# Fitting a nanobody to a TfoX N-terminal domain

A surface that mixes greasy side chains, carboxylates and exposed backbone poses a chemical problem: a binder must cover the hydrophobic parts without stranding the polar groups beside them. The target here is such a surface, on a TfoX N-terminal domain-containing protein from unclassified Chloroflexota. All structures and binding effects described below are computed, not measured.

Target: MPYNLNLAQRIREILGVRSGLIEKKMFGGVGFLINGNMSCGVLGNDLIVRVGPDRNVSALSQAFAMPFLAPGGKPMAGWVLVALEGLQNDQDLQRWVEQGNEYAQSLPEKK

Starting nanobody: QVQLVESGGGLVQPGRSLRLSCAASGYTVSTYSQAWYRQAPGKQRELVASIYSVGLTAYADSVKGRFTISRDNGKNTVYLQMNSLKPEDTAVYYCNVFGNAYWGQGTQVTVSS

The two are predicted to dock like this:
Amino acid sequence: MPYNLNLAQRIREILGVRSGLIEKKMFGGVGFLINGNMSCGVLGNDLIVRVGPDRNVSALSQAFAMPFLAPGGKPMAGWVLVALEGLQNDQDLQRWVEQGNEYAQSLPEKK
Amino acid sequence: QVQLVESGGGLVQPGRSLRLSCAASGYTVSTYSQAWYRQAPGKQRELVASIYSVGLTAYADSVKGRFTISRDNGKNTVYLQMNSLKPEDTAVYYCNVFGNAYWGQGTQVTVSS
Repeated sequence: MPYNLNLAQRIREILGVRSGLIEKKMFGGVGFLINGNMSCGVLGNDLIVRVGPDRNVSALSQAFAMPFLAPGGKPMAGWVLVALEGLQNDQDLQRWVEQGNEYAQSLPEKK
Repeated sequence: QVQLVESGGGLVQPGRSLRLSCAASGYTVSTYSQAWYRQAPGKQRELVASIYSVGLTAYADSVKGRFTISRDNGKNTVYLQMNSLKPEDTAVYYCNVFGNAYWGQGTQVTVSS
């Protein structure tokens, strides 16, 4: 399944080279993991970000953000989709990516 | 510029079916994620179904197996097929794109026992 390669490249440029960073193909897209914990990724033309449960409400109040609905039917608290329309400015993309990085780094390492 | 127009709501008996339509303009439905939400009187708006830009779908537990979200790219339209309707499905249904940015006007669905 195709995903937005330009968005993925923009994310790579923000993340740079850093310890524990891995890209994996996921959900018809790509995920960026820090120490085995998902930080963010691309699903089609959307950014998916794991902001964590504490930031869930504030993240979902943003204009282009929407909840990620799990296959079991429950919104996944702390997971947000952001439409490409809200990511035209590199600073906006960077702010979302940094939230995902911060949360992933706060979690125990996964192997 | 972005507009979403819902239609297809109405009054139906329990067990019957309705199909909601969301005619979109100002963007291409196949390239973005869309959702249907609903809001019953006195309740918070709740996510019912999503169709992600890649075509994957997800459903709230309360409608899983009864509702199907789909889209017709030729008509630039998103659908919600609602089968086996229950009184608990009574709500205003809203089409949504770009997260909090764009919403339709809503269409009323009433399932009367």

Numbering runs sequentially along each chain, without an antibody scheme. At the start, the binder's CDR1 hydrogen-bonds to target N45, D46 and E85, CDR2 covers a hydrophobic patch around target L43 and L69, and CDR3 follows the backbone near target F64. Every edit is to the binder, and each variant is compared with the parent, the best design up to that point.

## The loops over the target's strands

With S33I in CDR1, predicted affinity falls sharply. The serine hydrogen-bonds to target D46 and rests against M66, whereas the variant cannot be docked with confidence. Isoleucine might suit the methionine, but it has nothing to offer the carboxylate, which is the likely difficulty.

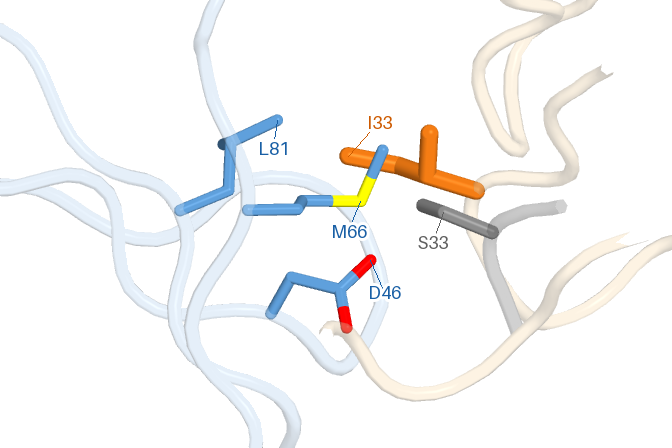
S33I near target D46, M66 and L81, with the old side chain gray, the new one orange and target residues blue. These views use one predicted model apiece and draw its polar contacts as dashes; the text goes by what most predictions agree on, which may be fewer bonds.

The CDR2 pair Y52G/L56I is far inferior by the score and yields no reliable binding mode. Binder Y52 lies across target L43, F68 and L81 and bonds to the backbone of L69, while binder L56 only grazes target F27. Removing the ring is the natural suspect, although the two edits are not separated.

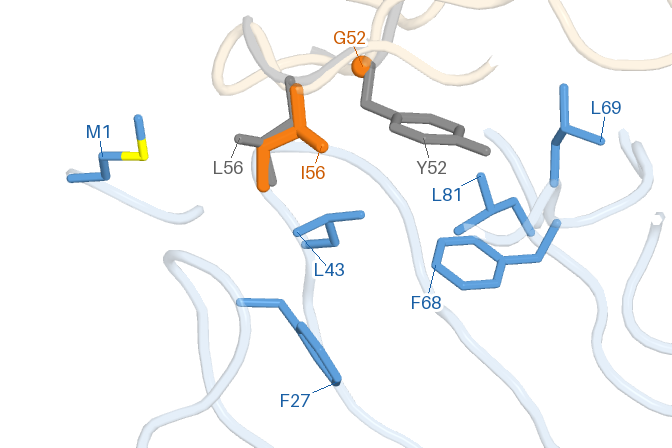
Y52G/L56I laid onto the parent's pose, near target F27, L43, F68, L69 and L81.

S50Y, also in CDR2, weakens the modelled interaction. The serine hardly reaches target L69, and the tyrosine presses on both M66 and L69. However, binder framework residue L47 loses target P67, and binder N100 loses its backbone bond with target A65. The ring seems to gain its contacts by displacing others.

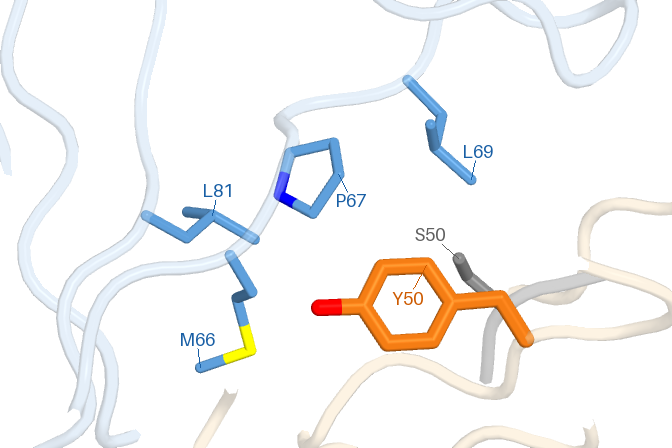
S50Y beside target M66, P67, L69 and L81.

In CDR3, G99V is predicted to be severely damaging. Glycine skims target F64, A65 and M66; valine contacts all three and makes a backbone bond with F64. The neighbouring bond between binder N100 and target A65 disappears, suggesting that a side chain here shifts the loop.

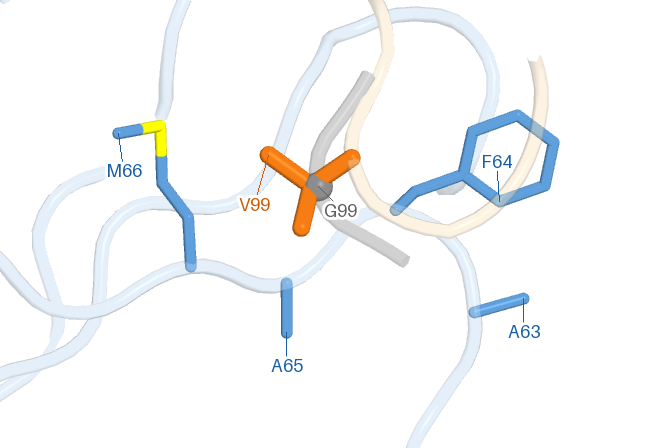
G99V against target A63, F64, A65 and M66.

For T31D/V54D, predicted affinity falls steeply, and the complex has no dependable geometry. In the parent, binder T31 bonds to target N45 through its backbone and binder V54 sits on target L43. A carboxylate beside that leucine could be costly to desolvate, but either edit may be responsible.

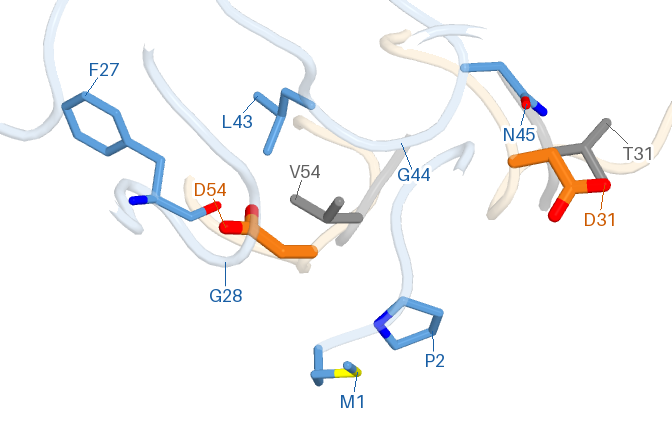
T31D/V54D near target F27, G28, L43, G44 and N45.

## Around target D46 and E85

S33T/F98Y is predicted to be advantageous and becomes the parent. Threonine keeps the bond to target D46 and the contact with M66. In CDR3, tyrosine keeps phenylalanine's packing against target F64, A83 and E85 and adds a hydrogen bond to E85. Elsewhere, binder Y32, L47 and Y52 pick up target N45, M66 and P71 respectively, while binder S53 gives up its bond to the backbone of target N45. Both edits plausibly suit a place where carbon meets carboxylate, but neither can be credited alone.

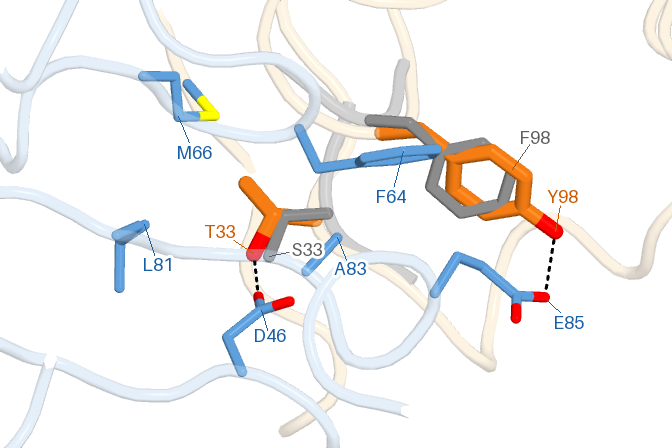
S33T/F98Y with target D46, F64, M66, A83 and E85.

T33Y makes the modelled interaction much weaker, leaving no trustworthy pose. Tyrosine has a hydroxyl too, but carries it far from the backbone, so it probably cannot reproduce threonine's short reach to target D46 while fitting beside M66.

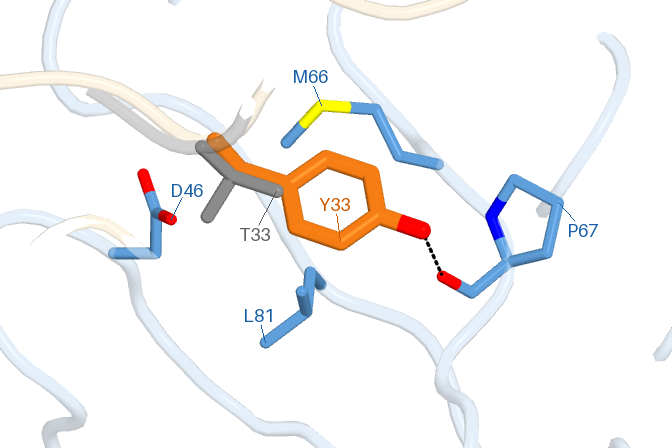
T33Y near target D46, M66, P67 and L81.

## CDR2 and the CDR3 glycine

Predicted affinity falls a long way with Y52F, and the binder's placement becomes uncertain. Phenylalanine retains the ring that covers target L43, F68, P71 and L81, but lacks the hydroxyl available to bond to the L69 backbone. Together with the earlier glycine variant, this suggests that the position needs a polar anchor as well as bulk.

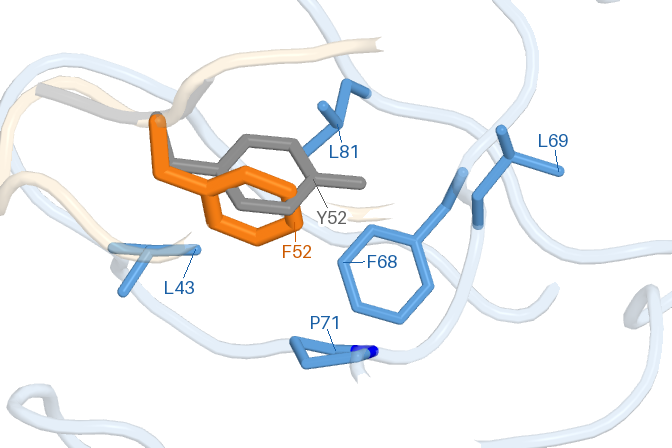
Y52F laid onto the parent's pose, among target L43, F68, L69, P71 and L81.

G99S is inferior by the score. Where glycine makes only light contact, serine bonds to the backbone of target F64 and fits against F64, A65 and M66. Meanwhile binder N100 loses its bond to target L60, and binder Y32 and T33 lose packing with target N45 and M66. As with valine, the local gains appear to unsettle other contacts.

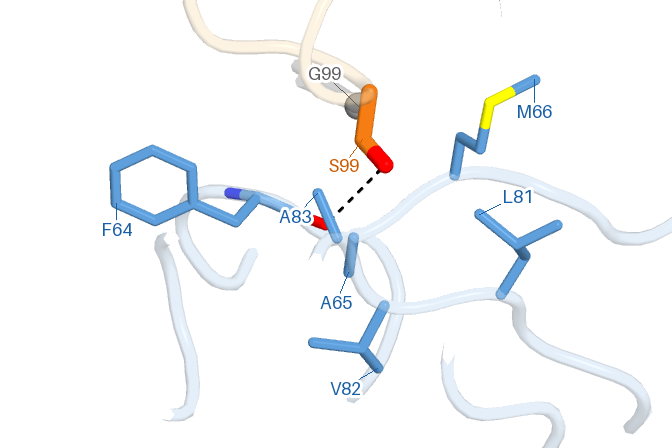
G99S beside target F64, A65, M66 and L81.

S53G in CDR2 is predicted to be highly damaging, with no convincing complex. The parent's serine only brushes target L43, G44 and N45, so its contacts do not explain the result. Glycine may leave the loop too flexible.

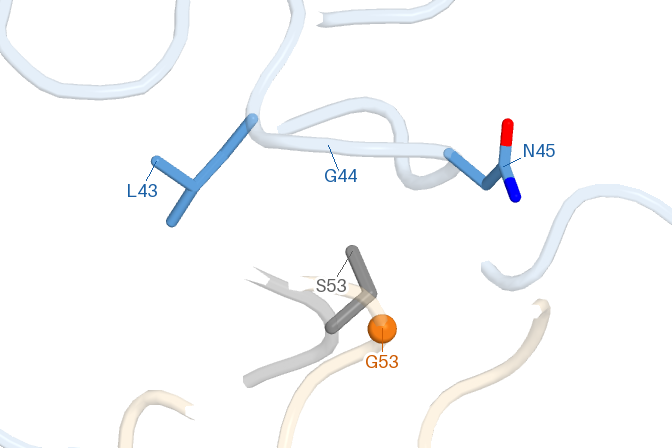
S53G near target L43, G44 and N45.

Further along CDR2, A58D weakens the modelled interaction greatly. Aspartate touches target L69, as alanine does, and binder V54 and D61 gain contacts with target G28 and G73. But binder Y52 loses both target F68 and its bond to the L69 backbone, and binder Y32 leaves target N45. A charge against the leucine may push CDR2 out of position.

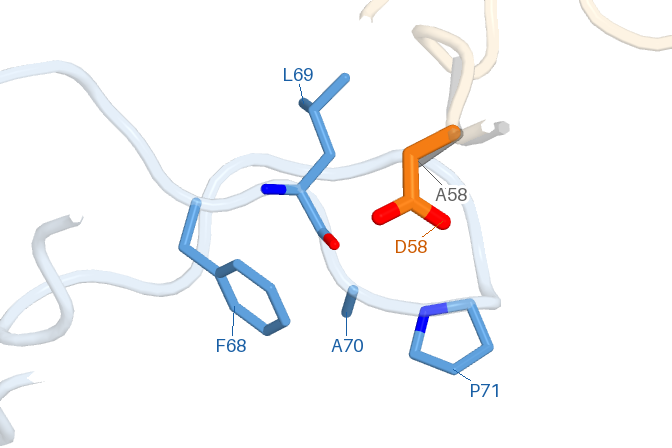
A58D beside target F68, L69, A70 and P71.

## CDR1 and the acidic side chains

T33H is far inferior by the score. Histidine still meets target M66 but makes no bond to D46. Binder L47 loses target M66, and binder Y52 and L56 lose target P71, with a new bond from binder K64 to the backbone of target G72 evidently poor compensation. A polar side chain is apparently not enough without the right reach.

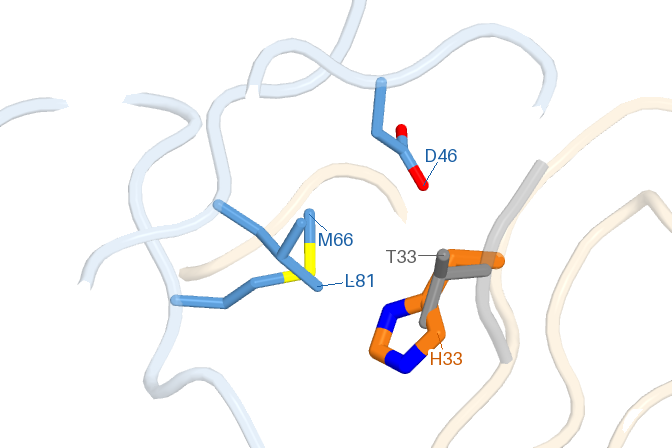
T33H with target D46, M66 and L81.

With Y32R, predicted affinity rises, and the edit is carried forward. Tyrosine lies against target N45 and E85 and hydrogen-bonds to the latter; arginine stays against E85 and forms a salt bridge with it. The charge pairing likely outweighs the lost packing on N45 and the lost contact between binder V54 and target L43.

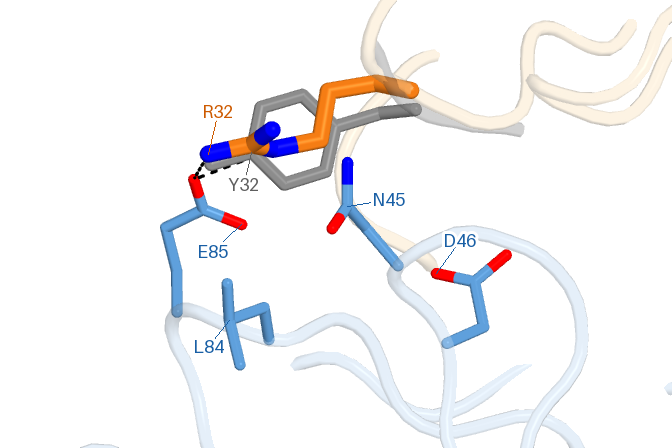
Y32R with target N45, D46, L84 and E85.

## CDR3 along the target backbone

A101M strengthens the modelled interaction and joins the parent. Alanine touches only target F64, while methionine spans A63 and F64. Its flexible, nonpolar chain probably covers more of this loop at little cost. Binder R32 no longer packs against target E85, but their salt bridge remains.

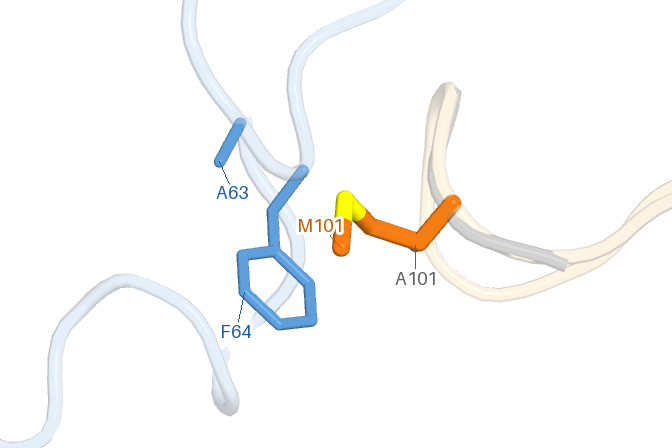
A101M against target A63 and F64.

Next door, N100L brings a large fall in predicted affinity. Asparagine bonds to the backbone of target L60, Q62 and F64 and contacts A63 and A65. Leucine keeps only the main-chain bond with A65 and shifts its packing to M66, which binder L47 loses. The two side chains are similar in size, so the missing amide is the likely cause.

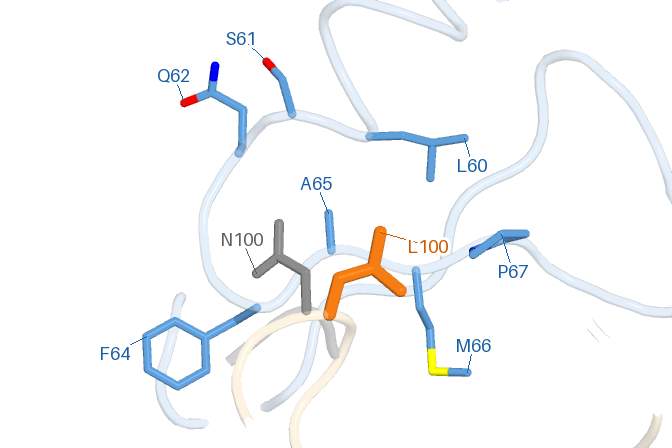
N100L beside target L60, Q62, F64, A65 and M66.

## Against target M66 and L69

T33P is predicted to be very damaging. Proline nestles against target D46, M66 and L81 but cannot donate threonine's hydrogen bond. Binder S53 bonds to target D46 instead, and binder R32 and V54 regain packing, yet binder T31 loses its backbone bond to target N45 and binder L47 and N100 each shed a contact. The missing hydroxyl and a constrained CDR1 backbone may both contribute.

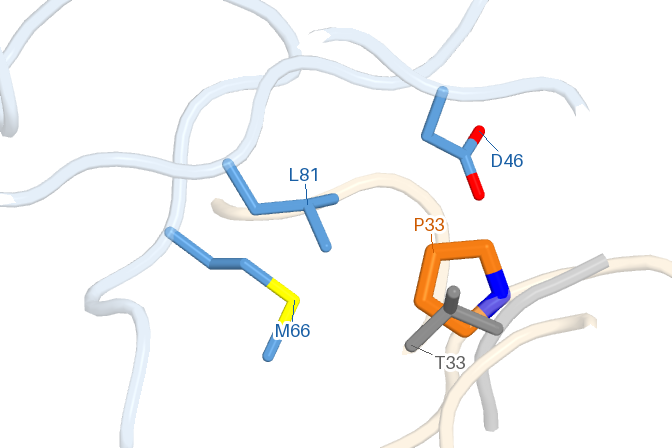
T33P with target D46, M66 and L81.

A58L makes the modelled interaction weaker. Alanine in this parent touches target L69 and P71, but the larger leucine reaches only L69. Binder L47 and N100 lose target M66 and A63, although binder R32 and Y98 gain contacts with target E85 and binder V54 with target L43. Considering aspartate as well, the site seems to prefer a small nonpolar residue.

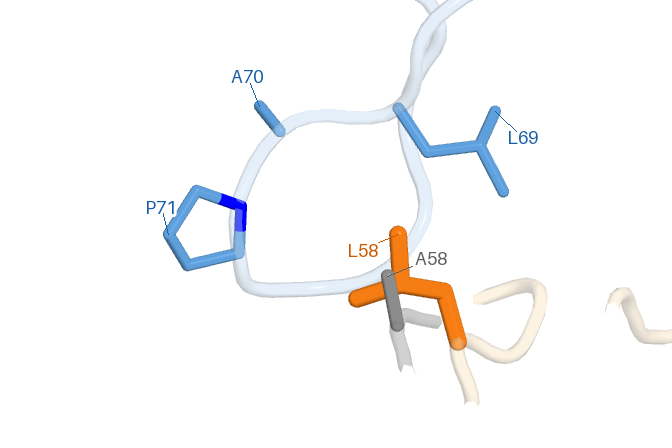
A58L beside target L69, A70 and P71.

## The assembled interface

The best design carries Y32R/S33T/F98Y/A101M. It is far superior to the start by the score, and its interface is predicted with confidence.

Final nanobody: QVQLVESGGGLVQPGRSLRLSCAASGYTVSTRTQAWYRQAPGKQRELVASIYSVGLTAYADSVKGRFTISRDNGKNTVYLQMNSLKPEDTAVYYCNVYGNMYWGQGTQVTVSS

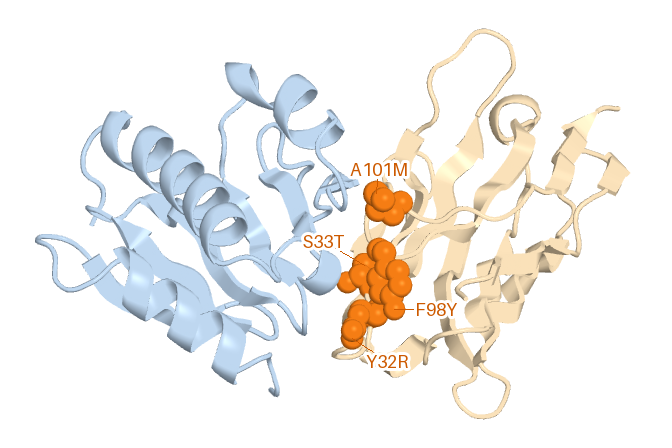
The final complex, with the target pale blue, the binder pale orange and side chains that differ from the start as orange spheres.

The predictions favor precisely placed polar groups amid hydrophobic packing. In the binder, position 33 wants a small hydroxyl residue for target D46, and position 32 an arginine for target E85. Tyrosine at 52 covers target L43, F68 and L81 while bonding to the L69 backbone, and asparagine at 100 ties into the backbone from target L60 to A65. Methionine at 101 covers target A63 and F64. Tyrosine at 98 also lies on F64, though its benefit is not isolated and its bond to E85 is absent from the final model.

The predictions also favor keeping binder S50, S53, A58 and G99 as they are. They count against removing the polar groups at 33, 52 and 100, placing acids against the target's leucines, and adding bulk that wins local contacts at the expense of established hydrogen bonds.